Substitution by substitution: a minibinder for a bacterial UPF0235 protein

The target was GXZ75_10815, a bacterial protein of the UPF0235 family. Its sequence, which may represent a single domain, was: MSVINISEKDGKVTFKVKVQPRASKNELAGILGDEVKIRITAPPVDGEANKGVIRFFADLFQVPKAAVTIVSGLSSRSKTVEISGVNTSEVLKVLKK

The site spanned strands and loops and was rich in positive charge. The target's strands supplied lysine and arginine alongside a glutamine, a glutamate and a leucine, while its loops added more basic side chains, prolines, an alanine and a serine.

The starting design was a helical minibinder of 81 residues: SNEAERQARIRELKGIIMGFYDENYGISKKIDRVREELAATSSPEERRRLEERLAELIRQENAVPAKNDVVDAELAEVEAQ

Predicted starting complex, target first:
Amino acid sequence: MSVINISEKDGKVTFKVKVQPRASKNELAGILGDEVKIRITAPPVDGEANKGVIRFFADLFQVPKAAVTIVSGLSSRSKTVEISGVNTSEVLKVLKK
Amino acid sequence: SNEAERQARIRELKGIIMGFYDENYGISKKIDRVREELAATSSPEERRRLEERLAELIRQENAVPAKNDVVDAELAEVEAQ
């Protein structure tokens, strides 16, 4: 069973994400390795894909877009996402459903 | 020139990457249709068959990023030249 690479520091939760852009709908798509896979409808250009990722997690965790940061992987499908205002338990309950 | 060849290779690799996204989009549409059929079925046997097909489609979809990652690595090497 794969284990999500997730950590919490200074009121922020950080985890790895594998992004599938140009999907048919926005949704969680399971776990792939140690990364949370998501499908987003945004086209596979970096600026649009990154905006789509931020919007997706802001909506999913009901936080402002400003609370969601892509801290690495801006030009990669493998990204590290940081979310303020949530804790590890809240994030895991949502991501593992 | 070598730079012209480098730029042509970059365009070629980007085209291959976009092809993988098109492949994934096609698989995602098939997944959506199977989910619709699952929501509509009341037959336990048909449900089992649809769940097996869904699992196979998800396996296919998850295999595409690995192919894309290989090409992404080559693109990064060419761009760094």
């Amino acid at each position: 069973m794969s284990v999500i690479n997730i950590s919490e520091k200074d009121g922020k939760v950080t985890f790895k994400v594998k992004v599938q852009p140009r999907a048919s709908k926005n949704e969680l798509a399971g776990i792939l390795g140690d990364e949370v896979k998501i499908r987003i409808t945004a086209p596979p250009v970096d600026g649009e894909a990154n905006k789509g990722v931020i919007r997706f997690f802001a909506d999913l965790f009901q936080v402002p877009k400003a609370a969601v940061t892509i801290v690495s992987g801006l030009s990669s499908r493998s990204k590290t996402v940081e979310i303020s205002g949530v804790n590890t338990s809240e994030v895991l309950k949502v991501l593992k459903k | 020139s070598n730079e012209a060849e480098r730029q042509a290779r970059i365009r070629e690799l980007k085209g291959i990457i976009m092809g993988f996204y098109d492949e994934n989009y096609g698989i995602s549409k098939k997944i959506d249709r199977v989910r619709e059929e699952l929501a509509a079925t009341s037959s336990p046997e048909e449900r089992r068959r649809l769940e097996e097909r869904l699992a196979e489609l998800i396996r296919q979809e998850n295999a595409v990023p690995a192919k894309n990652d290989v090409v992404d690595a080559e693109l990064a090497e060419v761009e760094a030249q």

Its first helix ran along the target's stretch from Gln20 to Glu27 and reached Pro44, while its second faced the target's Leu32, Lys37, Arg39 and Arg77. At each step, a script made substitutions in the incumbent, the best design so far. All structures and outcomes here were computed, and none was measured in the lab.

Once Tyr25Thr + Asn62Tyr was made in the first step, the binder was predicted to grip the target more loosely than the starting design did. On the first helix, Tyr25 had rested against the target's Ala23. On the second, Asn62 had touched the target's Leu32 and hydrogen-bonded to its Lys37. The variant could not be placed reliably on the target, so its contacts were unknown, and neither substitution could be blamed alone.

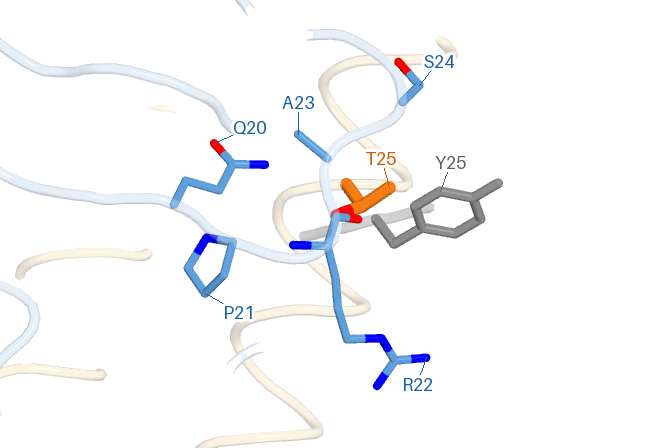
Tyr25Thr is shown beside target residues Gln20 to Ser24, with the old side chain in gray, the new one in orange and the target's residues in blue. In every panel, a dashed line is a polar contact in that particular model; the text goes by what most predictions agree on, which may be fewer bonds.

For Glu61Gln, the predicted binding outlook was negative. Glu61, on the second helix, had formed salt bridges with the target's Lys37 and Arg39 and a hydrogen bond with its Gln20. Glutamine has nearly the same shape but no charge, which suggested that the charge mattered here, although the variant gave no dependable structure to confirm it.

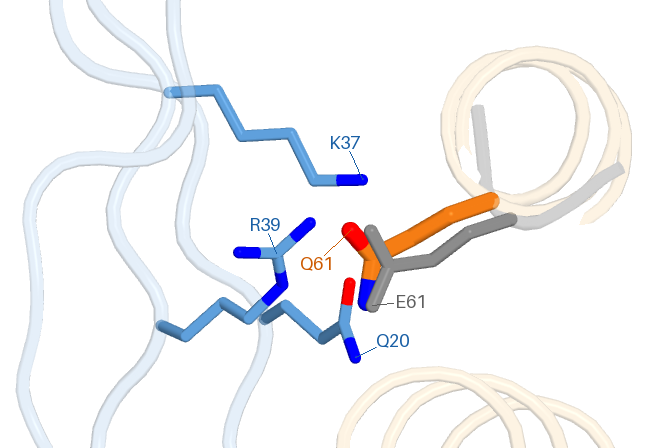
Glu61Gln is shown with the variant laid onto the earlier design's pose, near the target's Gln20, Lys37 and Arg39.

Next came Ile31Asp, and the predicted call was reduced binding. Ile31, on the first helix, had only grazed the target's Arg39. An acid near an arginine might look attractive, but no convincing bound arrangement emerged. Aspartate is a poor helix former, and replacing a hydrophobic side chain may also have disturbed the binder's own packing.

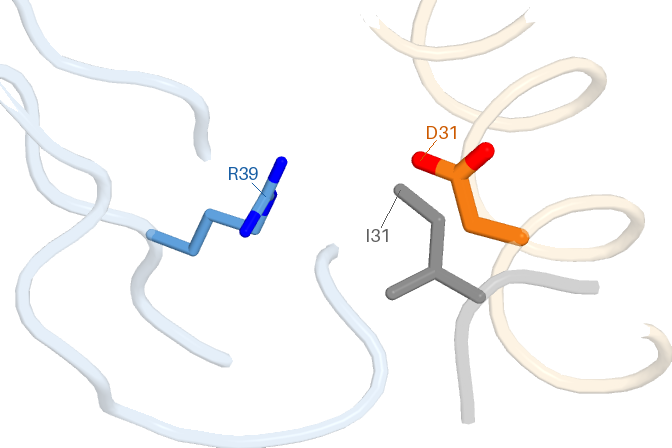
Ile31Asp is shown with the target's Arg39.

After Tyr21His, the binder was expected to hold the target more loosely than the incumbent did. Tyr21, on the first helix, had lain against the target's Pro21 and Pro44 and hydrogen-bonded to its Arg77. Aromatic rings sit well on prolines, and the smaller, more polar histidine probably covered that patch less well. The variant's placement was uncertain, and the starting design remained the incumbent.

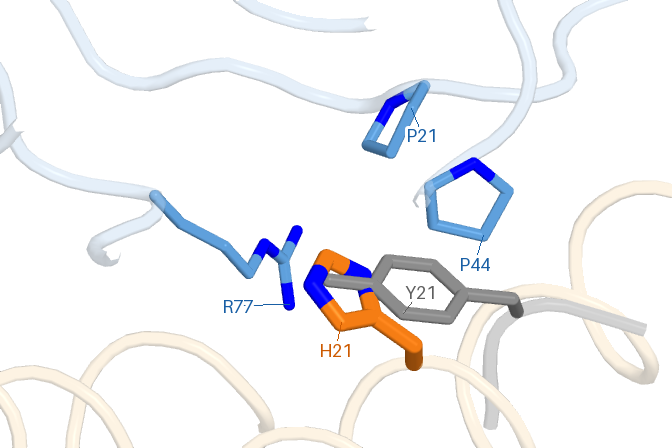
Tyr21His is shown among the target's Pro21, Pro44 and Arg77.

Grafting Ser28Asn + Asp72Glu onto the incumbent improved its predicted grip. On the first helix, Ser28 had hydrogen-bonded to the target's Gln20, whereas Asn28 bonded to the backbone and side chain of the target's Ser24. On the second, the longer Glu72 kept the salt bridge that Asp72 had made with the target's Arg77. The binder's Asn24 also stopped leaning on Gln20. Either substitution could have supplied the gain, and both were carried forward.

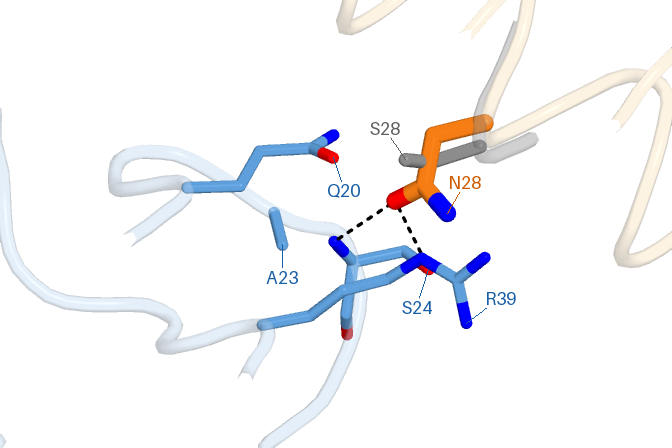
Ser28Asn is shown with the target's Gln20, Ala23, Ser24 and Arg39.

The computed binding call for Asn68Gln was a gain. This second-helix position lay against the target's Arg77 both before and after. Elsewhere, the binder's Asp69 gained a salt bridge with the target's Lys18, while the binder's Tyr21 lost its hydrogen bond to Arg77 and its Tyr25 left Ala23. The longer amide may have let the helix settle into better charge pairing, though these mixed changes gave no clear explanation. Gln68 joined the incumbent.

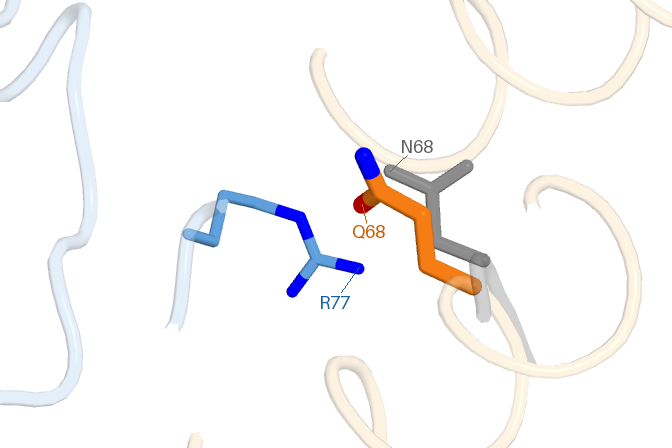
Asn68Gln is shown next to the target's Arg77.

Once Ala40Arg was made, the modelled binder gripped about as tightly as the incumbent did. Neither side chain at this first-helix position made lasting contact with the target, which probably explained why added bulk and charge mattered so little. The substitution was not kept.

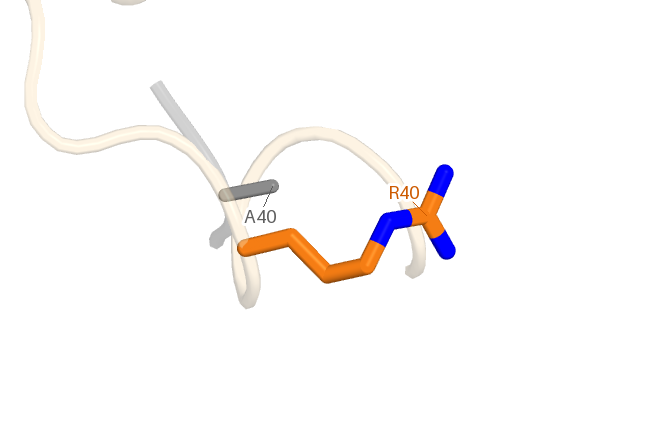
Ala40Arg is shown with no target residue close enough to be drawn.

For Pro65Ser, the predicted binding outlook was strongly positive. Pro65, within the second helix, had nestled against the target's Lys18 and Leu32. Ser65 instead hydrogen-bonded to the target's Arg77 through both its backbone and its side chain. Proline lacks a backbone amide hydrogen and tends to bend a helix, so the gain may have reflected a more relaxed helix as well as the new bonds.

The first helix's contacts shifted too. Tyr25 settled onto the target's Ala23 and Ser24, Asn28 switched its hydrogen bonding from Ser24 to the target's Gln20, and the binder's Arg35 was no longer close to the like charge of the target's Lys25. Ser65 was carried forward.

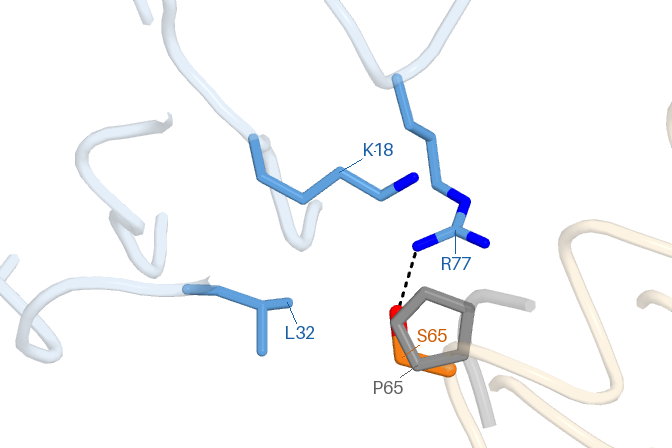
Pro65Ser is shown with the target's Lys18, Leu32 and Arg77.

The next step tried Ile58Ala, and the predicted call was essentially unchanged binding. Ile58, on the second helix, had merely brushed the target's Arg39, and alanine made no persistent contact. The binder's Glu61 picked up some packing against the target's Gln20. Position 58 appeared peripheral, and the incumbent kept its isoleucine.

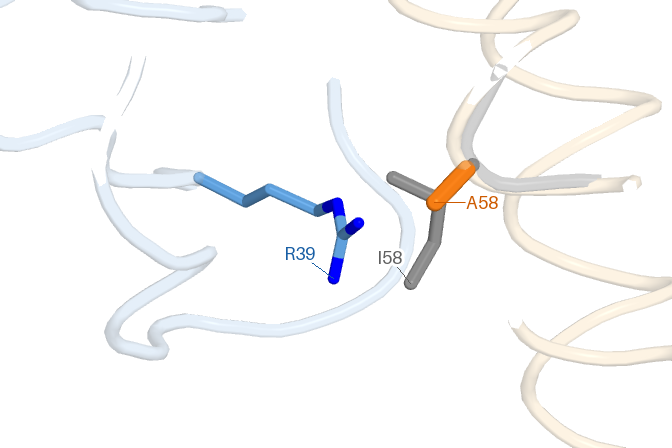
Ile58Ala is shown near the target's Arg39.

After Tyr25Ile + Glu72Asp, the binder was predicted to hold on far more loosely than the incumbent did. Ile25 gave up the ring's packing against the target's Ala23 and Ser24 and only skimmed its Arg22, while Asp72 retained the salt bridge to the target's Arg77 but no longer lay against it. Among other shifts, the binder's Tyr21 lost contact with Arg77, and its Asn28 lost the bond to Gln20. Poorer packing was a plausible cause, but the two substitutions were not tested separately.

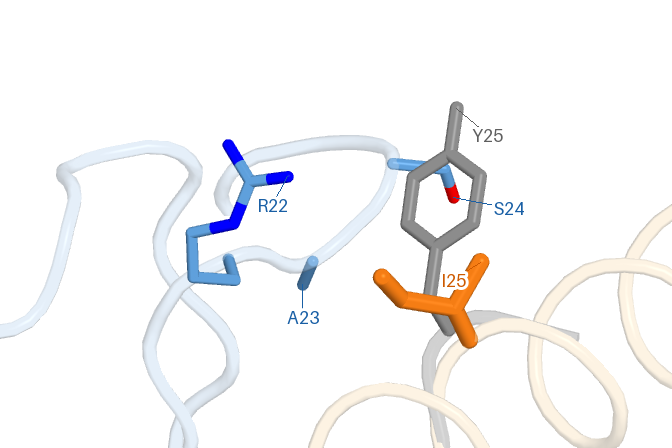
Tyr25Ile is shown beside the target's Arg22, Ala23 and Ser24.

Grafting Asn62Arg onto the incumbent loosened its modelled grip. Asn62 had hydrogen-bonded to the target's Lys37. Arginine instead reached the backbone of the target's Ile31 and rested on its Leu32. These new contacts apparently did not make up for losing that bond and bringing positive charge near a lysine.

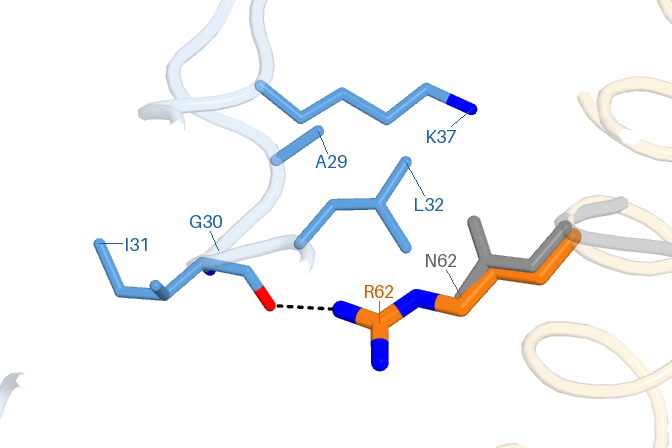
Asn62Arg is shown with target residues Ala29 to Leu32 and Lys37.

The computed binding call for Gln68Lys was a large loss. Gln68 had lain against the target's Arg77, and the lysine variant found no trustworthy position on the target. Since neutral asparagine and glutamine had both been accommodated here, repulsion between lysine and arginine was the likeliest explanation.

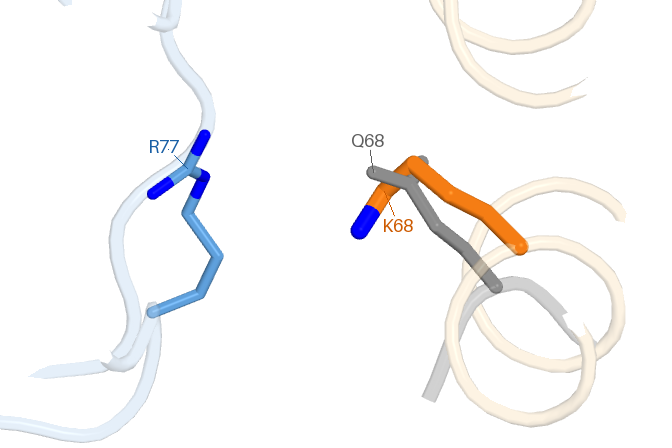
Gln68Lys is shown beside the target's Arg77.

Once Asp22Trp + Glu61Ser was made, the binder was expected to grip far more loosely than the incumbent did. Asp22, on the first helix, had paired with the target's Arg22, and Glu61 with the target's Lys37 and Arg39. The new complex was too uncertain to read. Removing both acids probably cost much of the attraction to this basic surface, though their shares could not be separated.

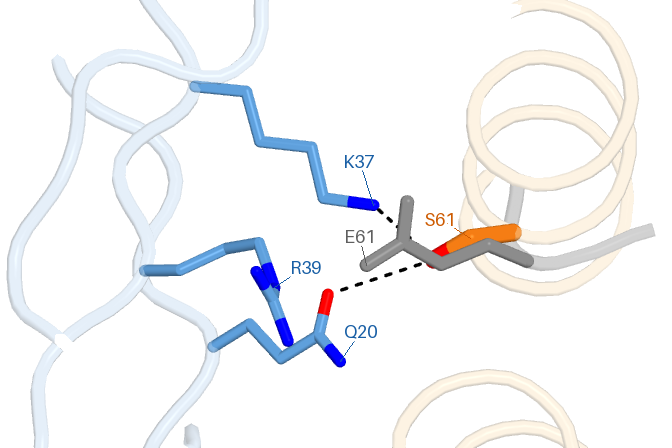
Glu61Ser is shown with the target's Gln20, Lys37 and Arg39.

For Tyr25Asn + Asn28Tyr, the predicted binding outlook was strongly negative. The pair effectively moved the aromatic ring one turn along the first helix. Asn25 hydrogen-bonded to the target's Arg39 and the backbone of its Arg22, and Tyr28 leaned on Arg39. Gone were the old ring's contacts with the target's Ala23 and Ser24, the bond from position 28 to Gln20, and the bond from the binder's Asp32 to Ser24. The new contacts seemed a poor exchange for the fit along that loop.

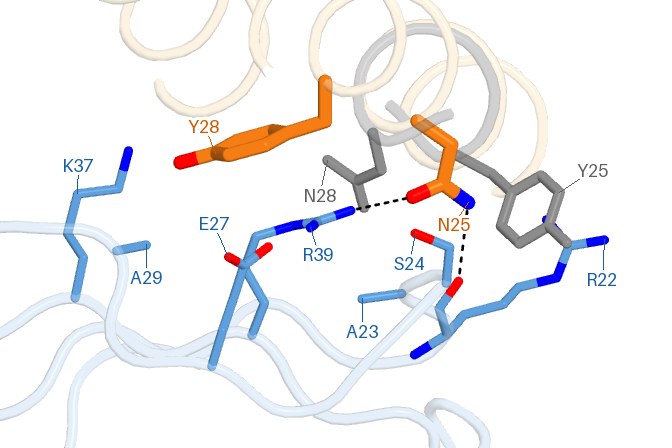
Tyr25Asn + Asn28Tyr is shown with target residues including Arg22, Ala23, Ser24 and Arg39.

Then came Asp22Ala + Lys29Ser, and the predicted call was sharply reduced binding. Asp22 lost its salt bridge with the target's Arg22, and Lys29, also on the first helix, lost a glancing contact with the target's Ser24. Neither replacement engaged the target steadily. The salt bridge was the more obvious suspect, but no variant isolated it.

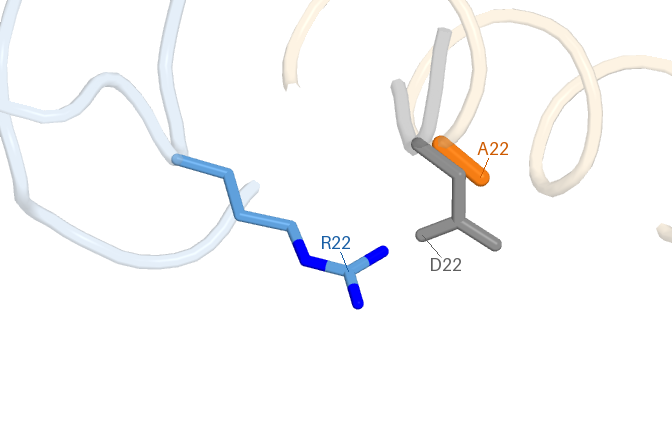
Asp22Ala is shown with the target's Arg22.

After Tyr21Asn, the modelled binder held on far more loosely than the incumbent did. Tyr21 had been tucked among the target's Pro21, Arg22, Pro44 and Arg77, whereas asparagine scarcely reached Arg22 and Pro44. The binder's Tyr25 also came away from the target's Ala23 and Ser24. Together with the earlier histidine result, this suggested that the patch needed a large ring.

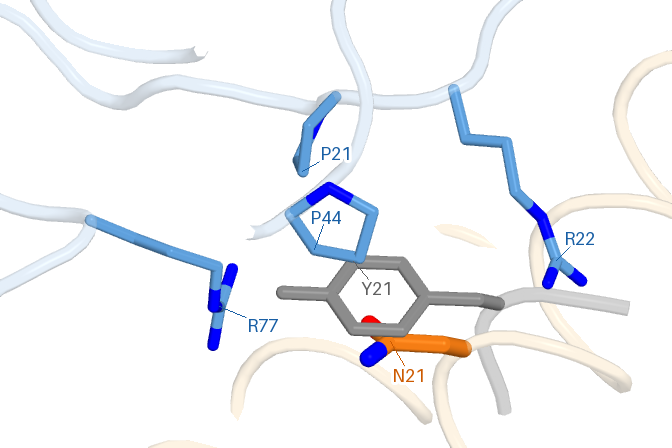
Tyr21Asn is shown among the target's Pro21, Arg22, Pro44 and Arg77.

Grafting Asn28Tyr + Ser65Trp onto the incumbent greatly loosened its predicted grip. Asn28 had hydrogen-bonded to the target's Gln20, and Ser65 to the target's Arg77. Bulky rings may have crowded places suited to small polar groups, but with no reliable structure and two simultaneous changes, the cause remained open.

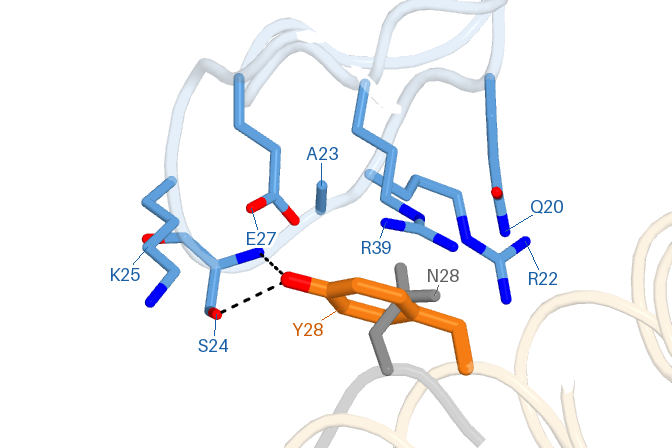
Asn28Tyr is shown with target residues including Gln20, Ser24, Glu27 and Arg39.

The best design overall was the incumbent carrying Ser28Asn + Pro65Ser + Asn68Gln + Asp72Glu. It was predicted to bind far better than the start, with a confidently modelled interface. Its sequence was: SNEAERQARIRELKGIIMGFYDENYGINKKIDRVREELAATSSPEERRRLEERLAELIRQENAVSAKQDVVEAELAEVEAQ

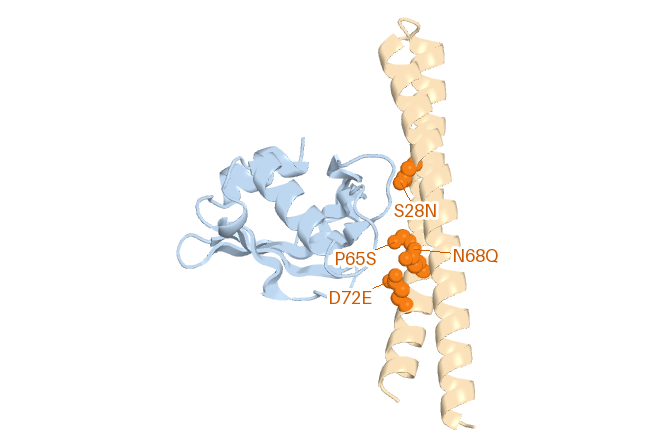
The whole final complex is shown with the target in pale blue, the binder in pale orange and the side chains that differ from the start as orange spheres.

Taken together, the predictions favored a binder that met this basic site with acids and neutral polar groups. Around the target's Arg77, that meant a small hydrogen-bonding serine at binder position 65, a neutral glutamine at 68, and acids at 69 and 72, with Asp69 also reaching the target's Lys18. Glutamate at 61 served the target's Lys37 and Arg39, supported by asparagine at 62. An acid at 22 facing the target's Arg22 and a compact polar residue at 28 also appeared favorable, though those positions were changed only in paired substitutions.

The predictions also favored tyrosine at binder position 21, against the target's prolines, and probably at 25, over its Ala23 and Ser24. They argued against shrinking those rings, removing the interface acids, keeping proline at 65, putting aspartate at 31, adding bulky rings at 28 and 65 together, or placing positive charge at 62 or 68.